# Editing a nanobody against a Streptomycetaceae zinc finger protein

The target was a zinc finger protein from Streptomycetaceae: MLHKMHAEYGDQGRSGPVARWHMVQDEKHVGLCGRDLPEDAATLDSTEWGRTEEPCCRQCGVVWFQSVPFLADEHDRSSYLNK

The starting nanobody, numbered sequentially rather than by an antibody scheme, was: EVQLVESGGRLVRTGGSLRLSCAASGFTFRVIFYGWFRQAPGKEREVVAAIDASDGETWHADFVKGRFTISRDNAKNTVYLQMNSLKPEDTAVYYCAALVVVSRGSAPVYWGQGTQVTVSS

Predicted structure:
């Protein structure tokens, strides 16, 4: 499953600055927090999370952290990085 | 190599306090969140608390609010879970975890080996 950042805009919409970044799963237009986002919202790669000048939605971050598969029965589950 | 090493789990009495530590090292990609999860026998794993590695903002599950506090010492790259007012229901293996974002758009989570917390009546 893939995640991308999608923009939330303020009262000026797309003609104004990005107000906050949300994490969105696959091709959806709703943040992991449940907020509806514009279908044409700006997007960023998930690697930009925490690097933007604009804030990132805390609720999205927590849901994202919770959503990663957890294999509780693997004794050798200490981190696996696919490098 | 990447390591998360938990310590501090032990037997404590109801009403007692305990501080868990998680020493983090060897990360080559940016960590987004550190957190604590727990799993009791026969139950599903649940998130206890998380801390944003960039700004230090924290989140705590409702069932631990007011009793548990996550924190991080950036200089030591160590994450803590202060556990107060412990209850038998808090008995579980506690896991330290780190969410990392890699260049391929995937977001792997690193897990420690776990540390056992047992709360007796």

Every structure and binding effect described here was computed, not measured.

1. The first variant combined p.Arg30Tyr in CDR1 with p.Val101Leu and p.Tyr110Asn in CDR3. Arg30 had hydrogen-bonded to the backbone of target Thr47 and Trp49 while lying against the like-charged Arg51. Val101 had touched target Thr47 and Trp64, and Tyr110 target Ser79. For predicted binding, the combination was detrimental, and the starting design remained the reference. No reliable pose emerged; losing the arginine's hydrogen bonds was one possible cause.

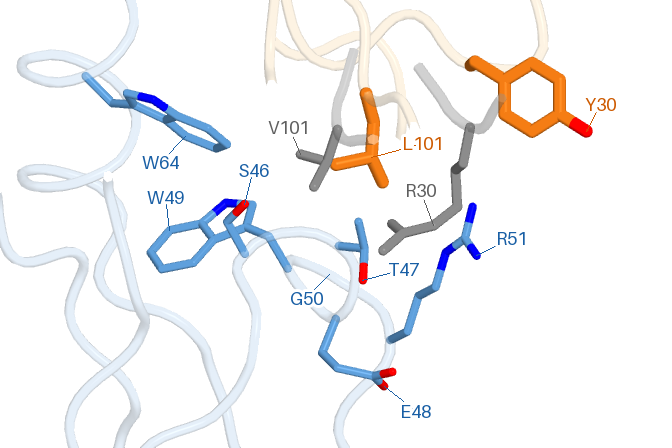
Edits p.Arg30Tyr and p.Val101Leu near target Thr47, Trp49, Arg51 and Trp64, with old side chains gray, new ones orange and target residues blue. Each close-up shows one of several predicted models, with close polar atoms joined by dashes; the text follows the consensus of the predictions, so the two can differ.

2. Next came p.Phe33Tyr in CDR1 and p.Ser103Arg in CDR3. Phe33 had rested on Gly61 and Phe65 of a target helix, while Ser103 had grazed target Thr47. Predicted affinity improved over the reference, and both edits were carried forward. Tyr33 kept the ring contacts and added a hydrogen bond to target Trp49, although binder Ile32 lost touch with that residue. Arg103 only brushed target Ser46 and Thr47, making the new hydroxyl a plausible but unproven explanation.

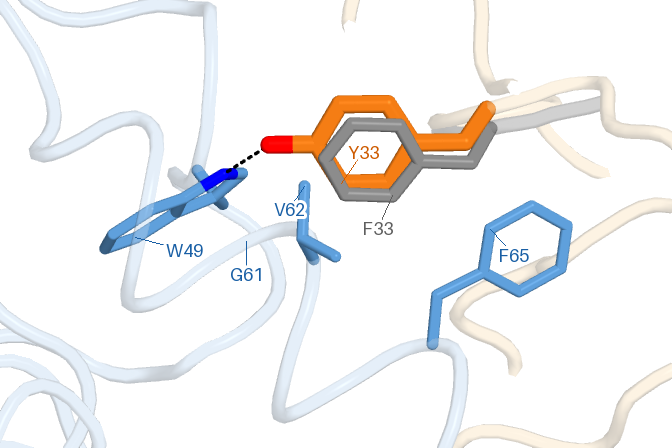
Edit p.Phe33Tyr among target Trp49, Gly61, Val62 and Phe65.

3. This variant joined p.Tyr33Val to the CDR3 edits p.Val102Leu and p.Ala107Ile. Tyr33 had engaged target Trp49, Gly61 and Phe65, Val102 had skimmed target Leu81, and Ala107 had sat against target Trp64. The outcome was a predicted loss of binding, and the edits were dropped. The new contacts could not be modelled with confidence, but valine offered neither tyrosine's ring nor its hydroxyl, which may have contributed.

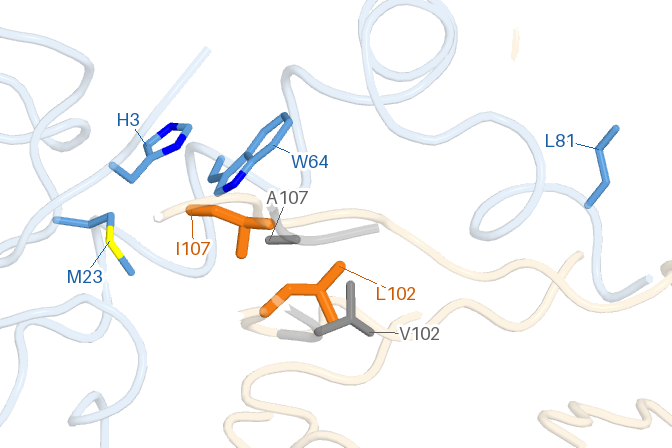
Edits p.Ala107Ile and p.Val102Leu with target His3, Met23, Trp64 and Leu81.

4. Both p.Val101Ala and p.Arg104Lys lay in CDR3, where Val101 had contacted target Thr47 and Trp64 and Arg104 had formed a salt bridge with target Asp45. The modelled interaction kept roughly the strength of the reference, which was retained. Ala101 reached only Thr47, while binder Ile32 picked up Trp64. Lys104 merely grazed target Leu2 and Asp45, suggesting that the salt bridge was dispensable in this setting.

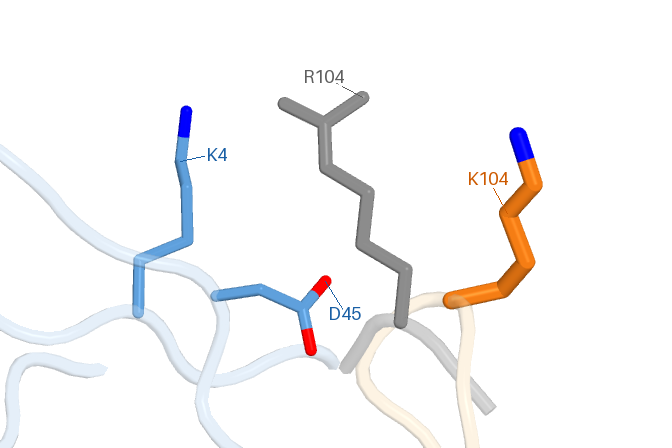
Edit p.Arg104Lys beside target Lys4 and Asp45.

5. The single edit p.Leu99Met changed a CDR3 residue that had leaned on target Trp64 and Phe65. As far as predicted binding went, it was neutral and was not adopted. Met99 touched the same two rings, and binder Ile32 gained contact with Trp64. A flexible hydrophobic chain apparently served this aromatic patch about as well as a branched one.

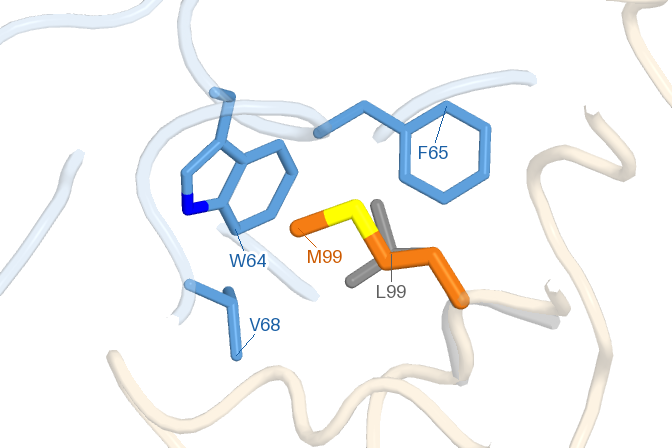
Edit p.Leu99Met with target Trp64, Phe65 and Val68.

6. In CDR1, p.Tyr34Arg replaced a residue that had only skimmed target Phe65. Computed affinity showed no real departure from the reference, so tyrosine stayed. The pose shifted, but Arg34 made the same marginal contact. The position probably contributed too little to the interface for a new charge to matter.

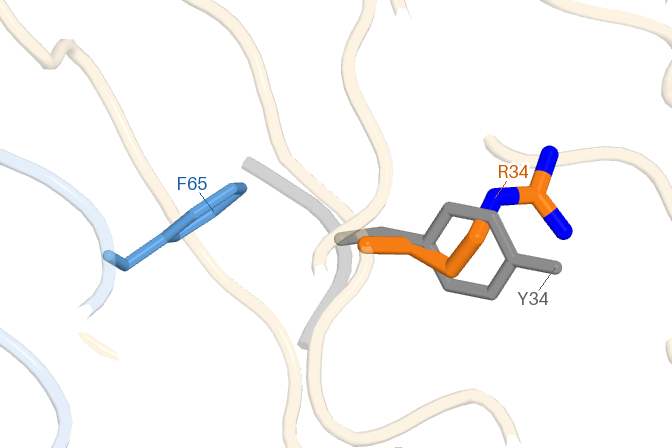
Edit p.Tyr34Arg near target Phe65.

7. In CDR2, p.Thr58Trp enlarged a residue that had scarcely reached target Arg58. The outcome was no real change in predicted binding, and the edit was left behind. Trp58 remained just as peripheral. Elsewhere, binder Val101 gained contact with target Ser46 and binder Val109 lost target Phe65. The added bulk seemingly found no surface to cover.

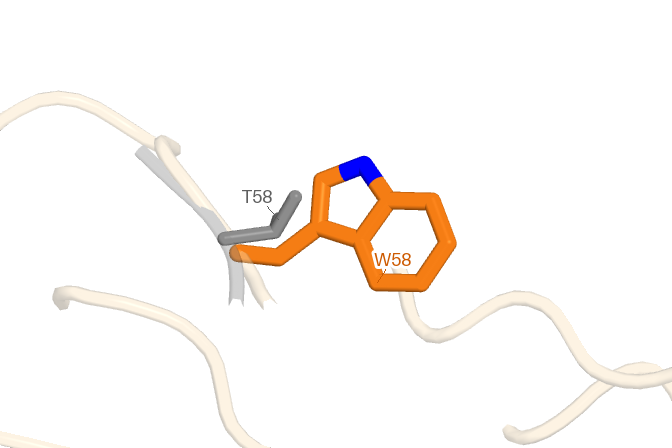
Edit p.Thr58Trp, with no target residue close enough to be drawn.

8. The CDR3 edits p.Leu99Ile and p.Gly105Trp came together. Leu99 had lain against target Trp64 and Phe65, and the backbone of Gly105 had hydrogen-bonded to target Ser46. The predicted interaction lost strength against the reference, and neither edit was kept. The variant had no dependable pose. Tryptophan might have crowded a close backbone approach, or isoleucine's branching might have suited the rings poorly.

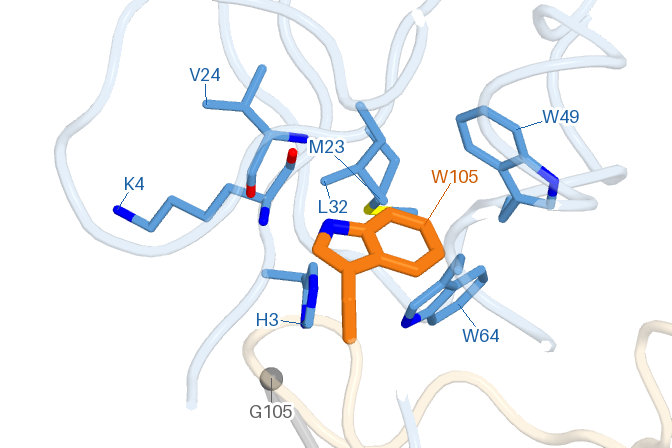
Edit p.Gly105Trp, with the variant laid onto the earlier design's pose, near target His3, Lys4, Met23, Trp49 and Trp64.

9. The edit p.Pro108Lys removed a CDR3 proline that had rested on target Tyr80 and Leu81. For predicted binding it was beneficial, and this variant became the reference. Lys108 itself only brushed target Val68, but the pose shifted and binder Gly105 gained a backbone-to-backbone hydrogen bond with target His3. Releasing proline's constraint may have let the loop settle more favorably.

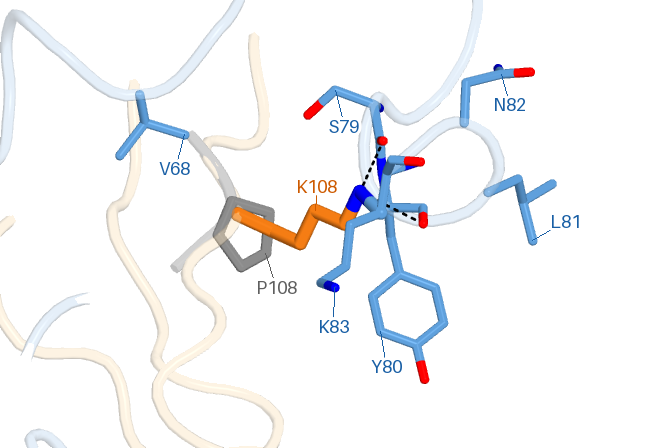
Edit p.Pro108Lys with target Val68, Ser79, Tyr80 and Leu81.

10. This variant carried p.Arg30Gln, p.Tyr33Lys and p.Tyr110Trp. Arg30 had bonded to the backbone of target Thr47 and Trp49, Tyr33 had engaged target Trp49, Gly61 and Phe65, and Tyr110 had no stable partner by then. Predicted affinity declined sharply from the reference, and all three were discarded. No trustworthy pose was obtained. Disturbing two hydrogen-bonding CDR1 residues, while bringing a charge toward an aromatic surface, was a plausible cause.

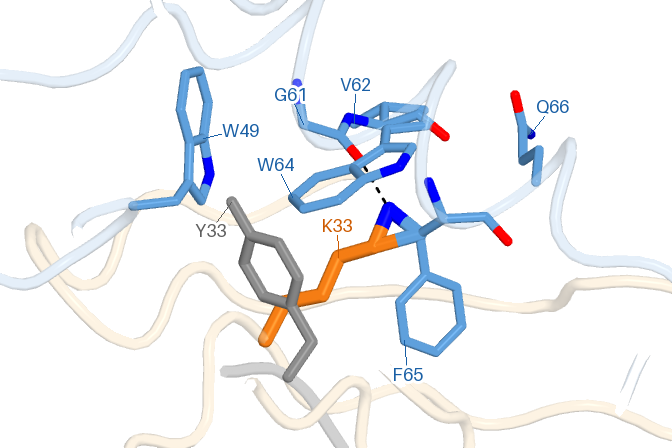
Edit p.Tyr33Lys among target Trp49, Gly61, Trp64 and Phe65.

11. In CDR1, p.Gly35Tyr placed a ring where glycine had lightly touched target Phe65. The outcome was a loss of predicted binding, so glycine stayed. Tyr35 hydrogen-bonded to the backbone of target Gly61 and contacted Val62 and Phe65, but the pose moved. Binder Tyr33 traded target Phe65 for Trp64, binder Ala50 lost Phe65 as binder Val47 gained it, and binder Phe37 lost target Gln66. The new contacts apparently failed to repay this disruption.

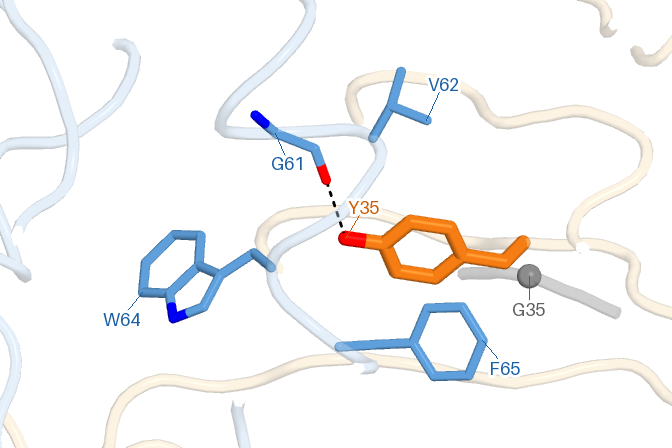
Edit p.Gly35Tyr with target Gly61, Val62, Trp64 and Phe65.

12. The CDR2 edit p.Asp52Gln accompanied p.Leu99Met and p.Gly105Ser. Asp52 had lacked a steady partner, Leu99 had touched target Trp64, Phe65 and Val68, and Gly105 had bonded to the backbone of target His3. The computed interaction about matched the reference in strength, and nothing was carried forward. In a shifted pose, Gln52 grazed target Gly50, Met99 lost Val68, and Ser105 hydrogen-bonded to target Asp45 and the His3 backbone. Gains and losses may have cancelled.

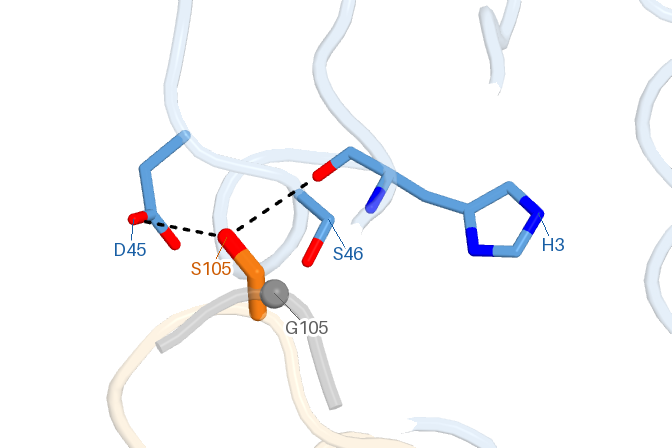
Edit p.Gly105Ser beside target His3, Asp45 and Ser46.

13. Here p.Glu57Asp in CDR2 joined p.Leu99Met and p.Ala107Val. Glu57 had lain against target Arg58 in a salt bridge, Leu99 had touched target Trp64, Phe65 and Val68, and Ala107 had met Trp64 and Val68. For predicted binding the set was strongly beneficial, and it became the reference. Asp57 kept the salt bridge, Met99 touched Trp64 and Phe65, and Val107 kept alanine's partners. As the pose shifted, binder Gly105 exchanged its bond to target His3 for one to Thr47, and binder Val101 lost Trp64. These contacts did not readily explain so large a gain. Since p.Leu99Met alone had been neutral, the other edits or the combination may have tightened the fit.

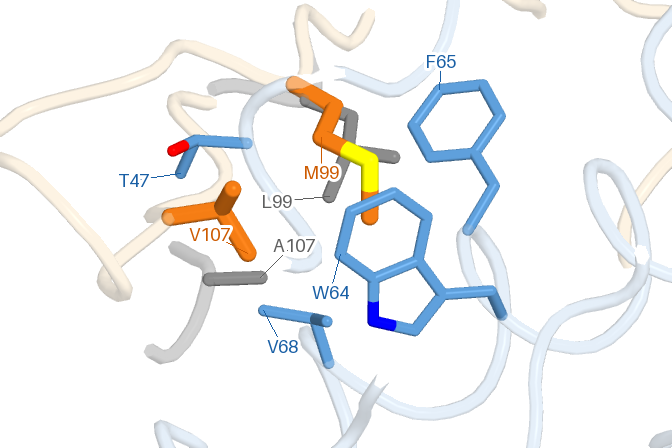
Edits p.Leu99Met and p.Ala107Val with target Thr47, Trp64, Phe65 and Val68.

14. Another variant combined p.Arg30Lys, p.Met99Gly and p.Tyr110Met. Arg30 had bonded to the backbone of target Thr47 and Trp49, Met99 had covered target Trp64 and Phe65, and Tyr110 had grazed target Arg77. Predicted affinity fell far below the reference, which stood. The binder could not be placed reliably. Glycine may have left a cavity beside the rings, and lysine may not have reproduced arginine's hydrogen bonds.

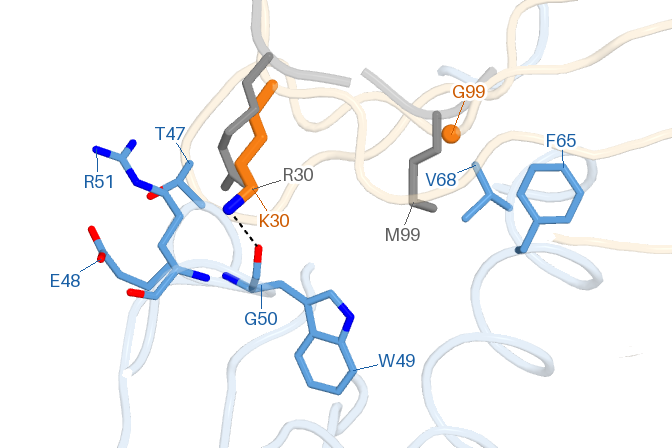
Edits p.Arg30Lys and p.Met99Gly near target Thr47, Trp49, Arg51 and Phe65.

15. The edits p.Asp57Trp and p.Arg103Thr removed two charges. Asp57 had paired with target Arg58, and Arg103 had brushed target Thr47. The outcome was no real change in modelled binding, and neither was adopted. Trp57 lay against target Arg58 and Val62, while Thr103 made no lasting contact. In the shifted pose, binder Asp52 and Asp55 formed salt bridges with Arg58, perhaps offsetting the loss of the original bridge, of binder Trp59's contact with Arg58, and of binder Gly105's bonds to target Asp45 and Thr47.

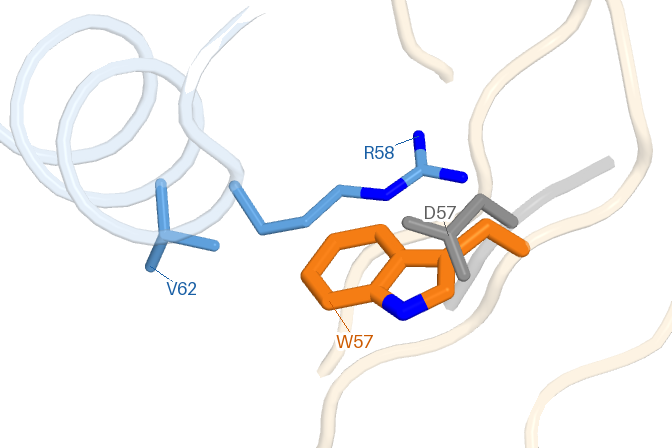
Edit p.Asp57Trp beside target Arg58 and Val62.

16. The edit p.Lys108Ala shortened a side chain that had only skimmed target Val68. The predicted interaction kept about the strength of the reference, and lysine stayed. Ala108 had no steady contact with the target. This supported the inference that the earlier gain here came from removing proline rather than adding a charge.

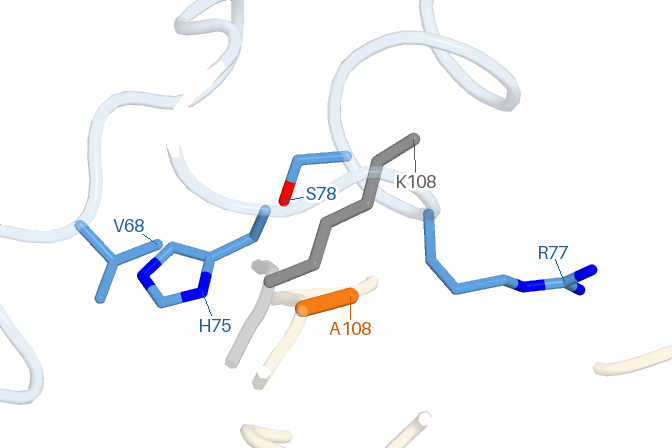
Edit p.Lys108Ala with target Val68, His75, Arg77 and Ser78.

17. The edit p.Tyr33Ile replaced the ring that had hydrogen-bonded to target Trp49 and nestled against Trp49, Gly61 and Phe65. For predicted binding it was strongly detrimental, and tyrosine was retained. Ile33 still touched Gly61 and Phe65 but lost Trp49 entirely. The pose shifted, and although binder Asp57 gained packing against target Arg58, binder Gly105 lost its bonds to target Asp45 and Thr47. Tyrosine probably both engaged Trp49 and helped orient the binder.

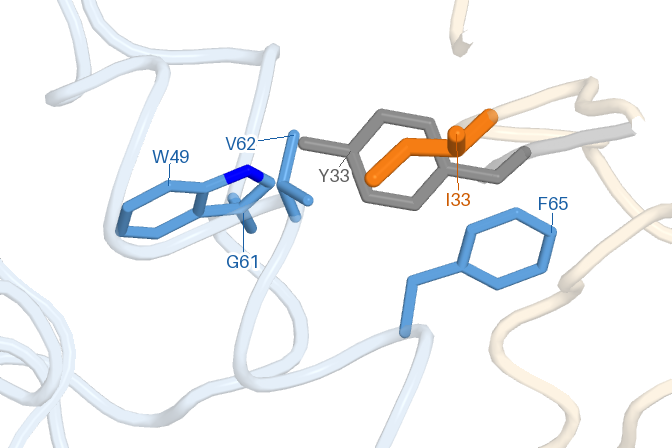
Edit p.Tyr33Ile among target Trp49, Gly61, Val62 and Phe65.

The best design overall was variant 13, carrying p.Phe33Tyr, p.Glu57Asp, p.Leu99Met, p.Ser103Arg, p.Ala107Val and p.Pro108Lys. Its predicted binding was far better than that of the start, and its interface was modelled with moderate confidence.

Its sequence was: EVQLVESGGRLVRTGGSLRLSCAASGFTFRVIYYGWFRQAPGKEREVVAAIDASDGDTWHADFVKGRFTISRDNAKNTVYLQMNSLKPEDTAVYYCAAMVVVRRGSVKVYWGQGTQVTVSS

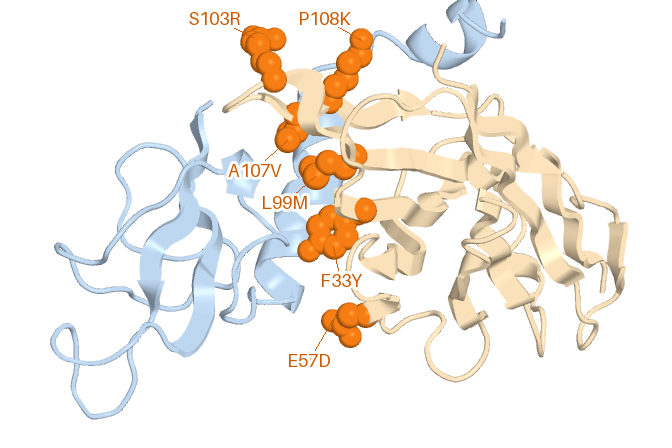
The whole final complex, with the target pale blue, the binder pale orange and side chains that differ from the start as orange spheres.

The predictions favored a binder that covered the target's helical Trp64, Phe65 and Val68 with moderately sized hydrophobic side chains: methionine or leucine at binder position 99, supported by Ile32, Val107 and Val109, with framework Phe37 alongside. The clearest preference was tyrosine at binder position 33, whose ring met target Phe65 and whose hydroxyl could reach Trp49. Around this core, the favored design held the backbone of target Thr47 and Trp49 with Arg30 and offered target Arg58 an acidic CDR2 partner. It also kept a small residue at position 105 and replaced proline at 108, where lysine and alanine served similarly. Edits at binder positions 34 and 58 made little predicted difference. The changes to avoid were an aliphatic residue at 33 and a bulky ring at 35. Replacing Arg30 or Tyr110, stripping the side chain from 99 and putting tryptophan at 105 also looked risky, though each was tried only alongside other edits.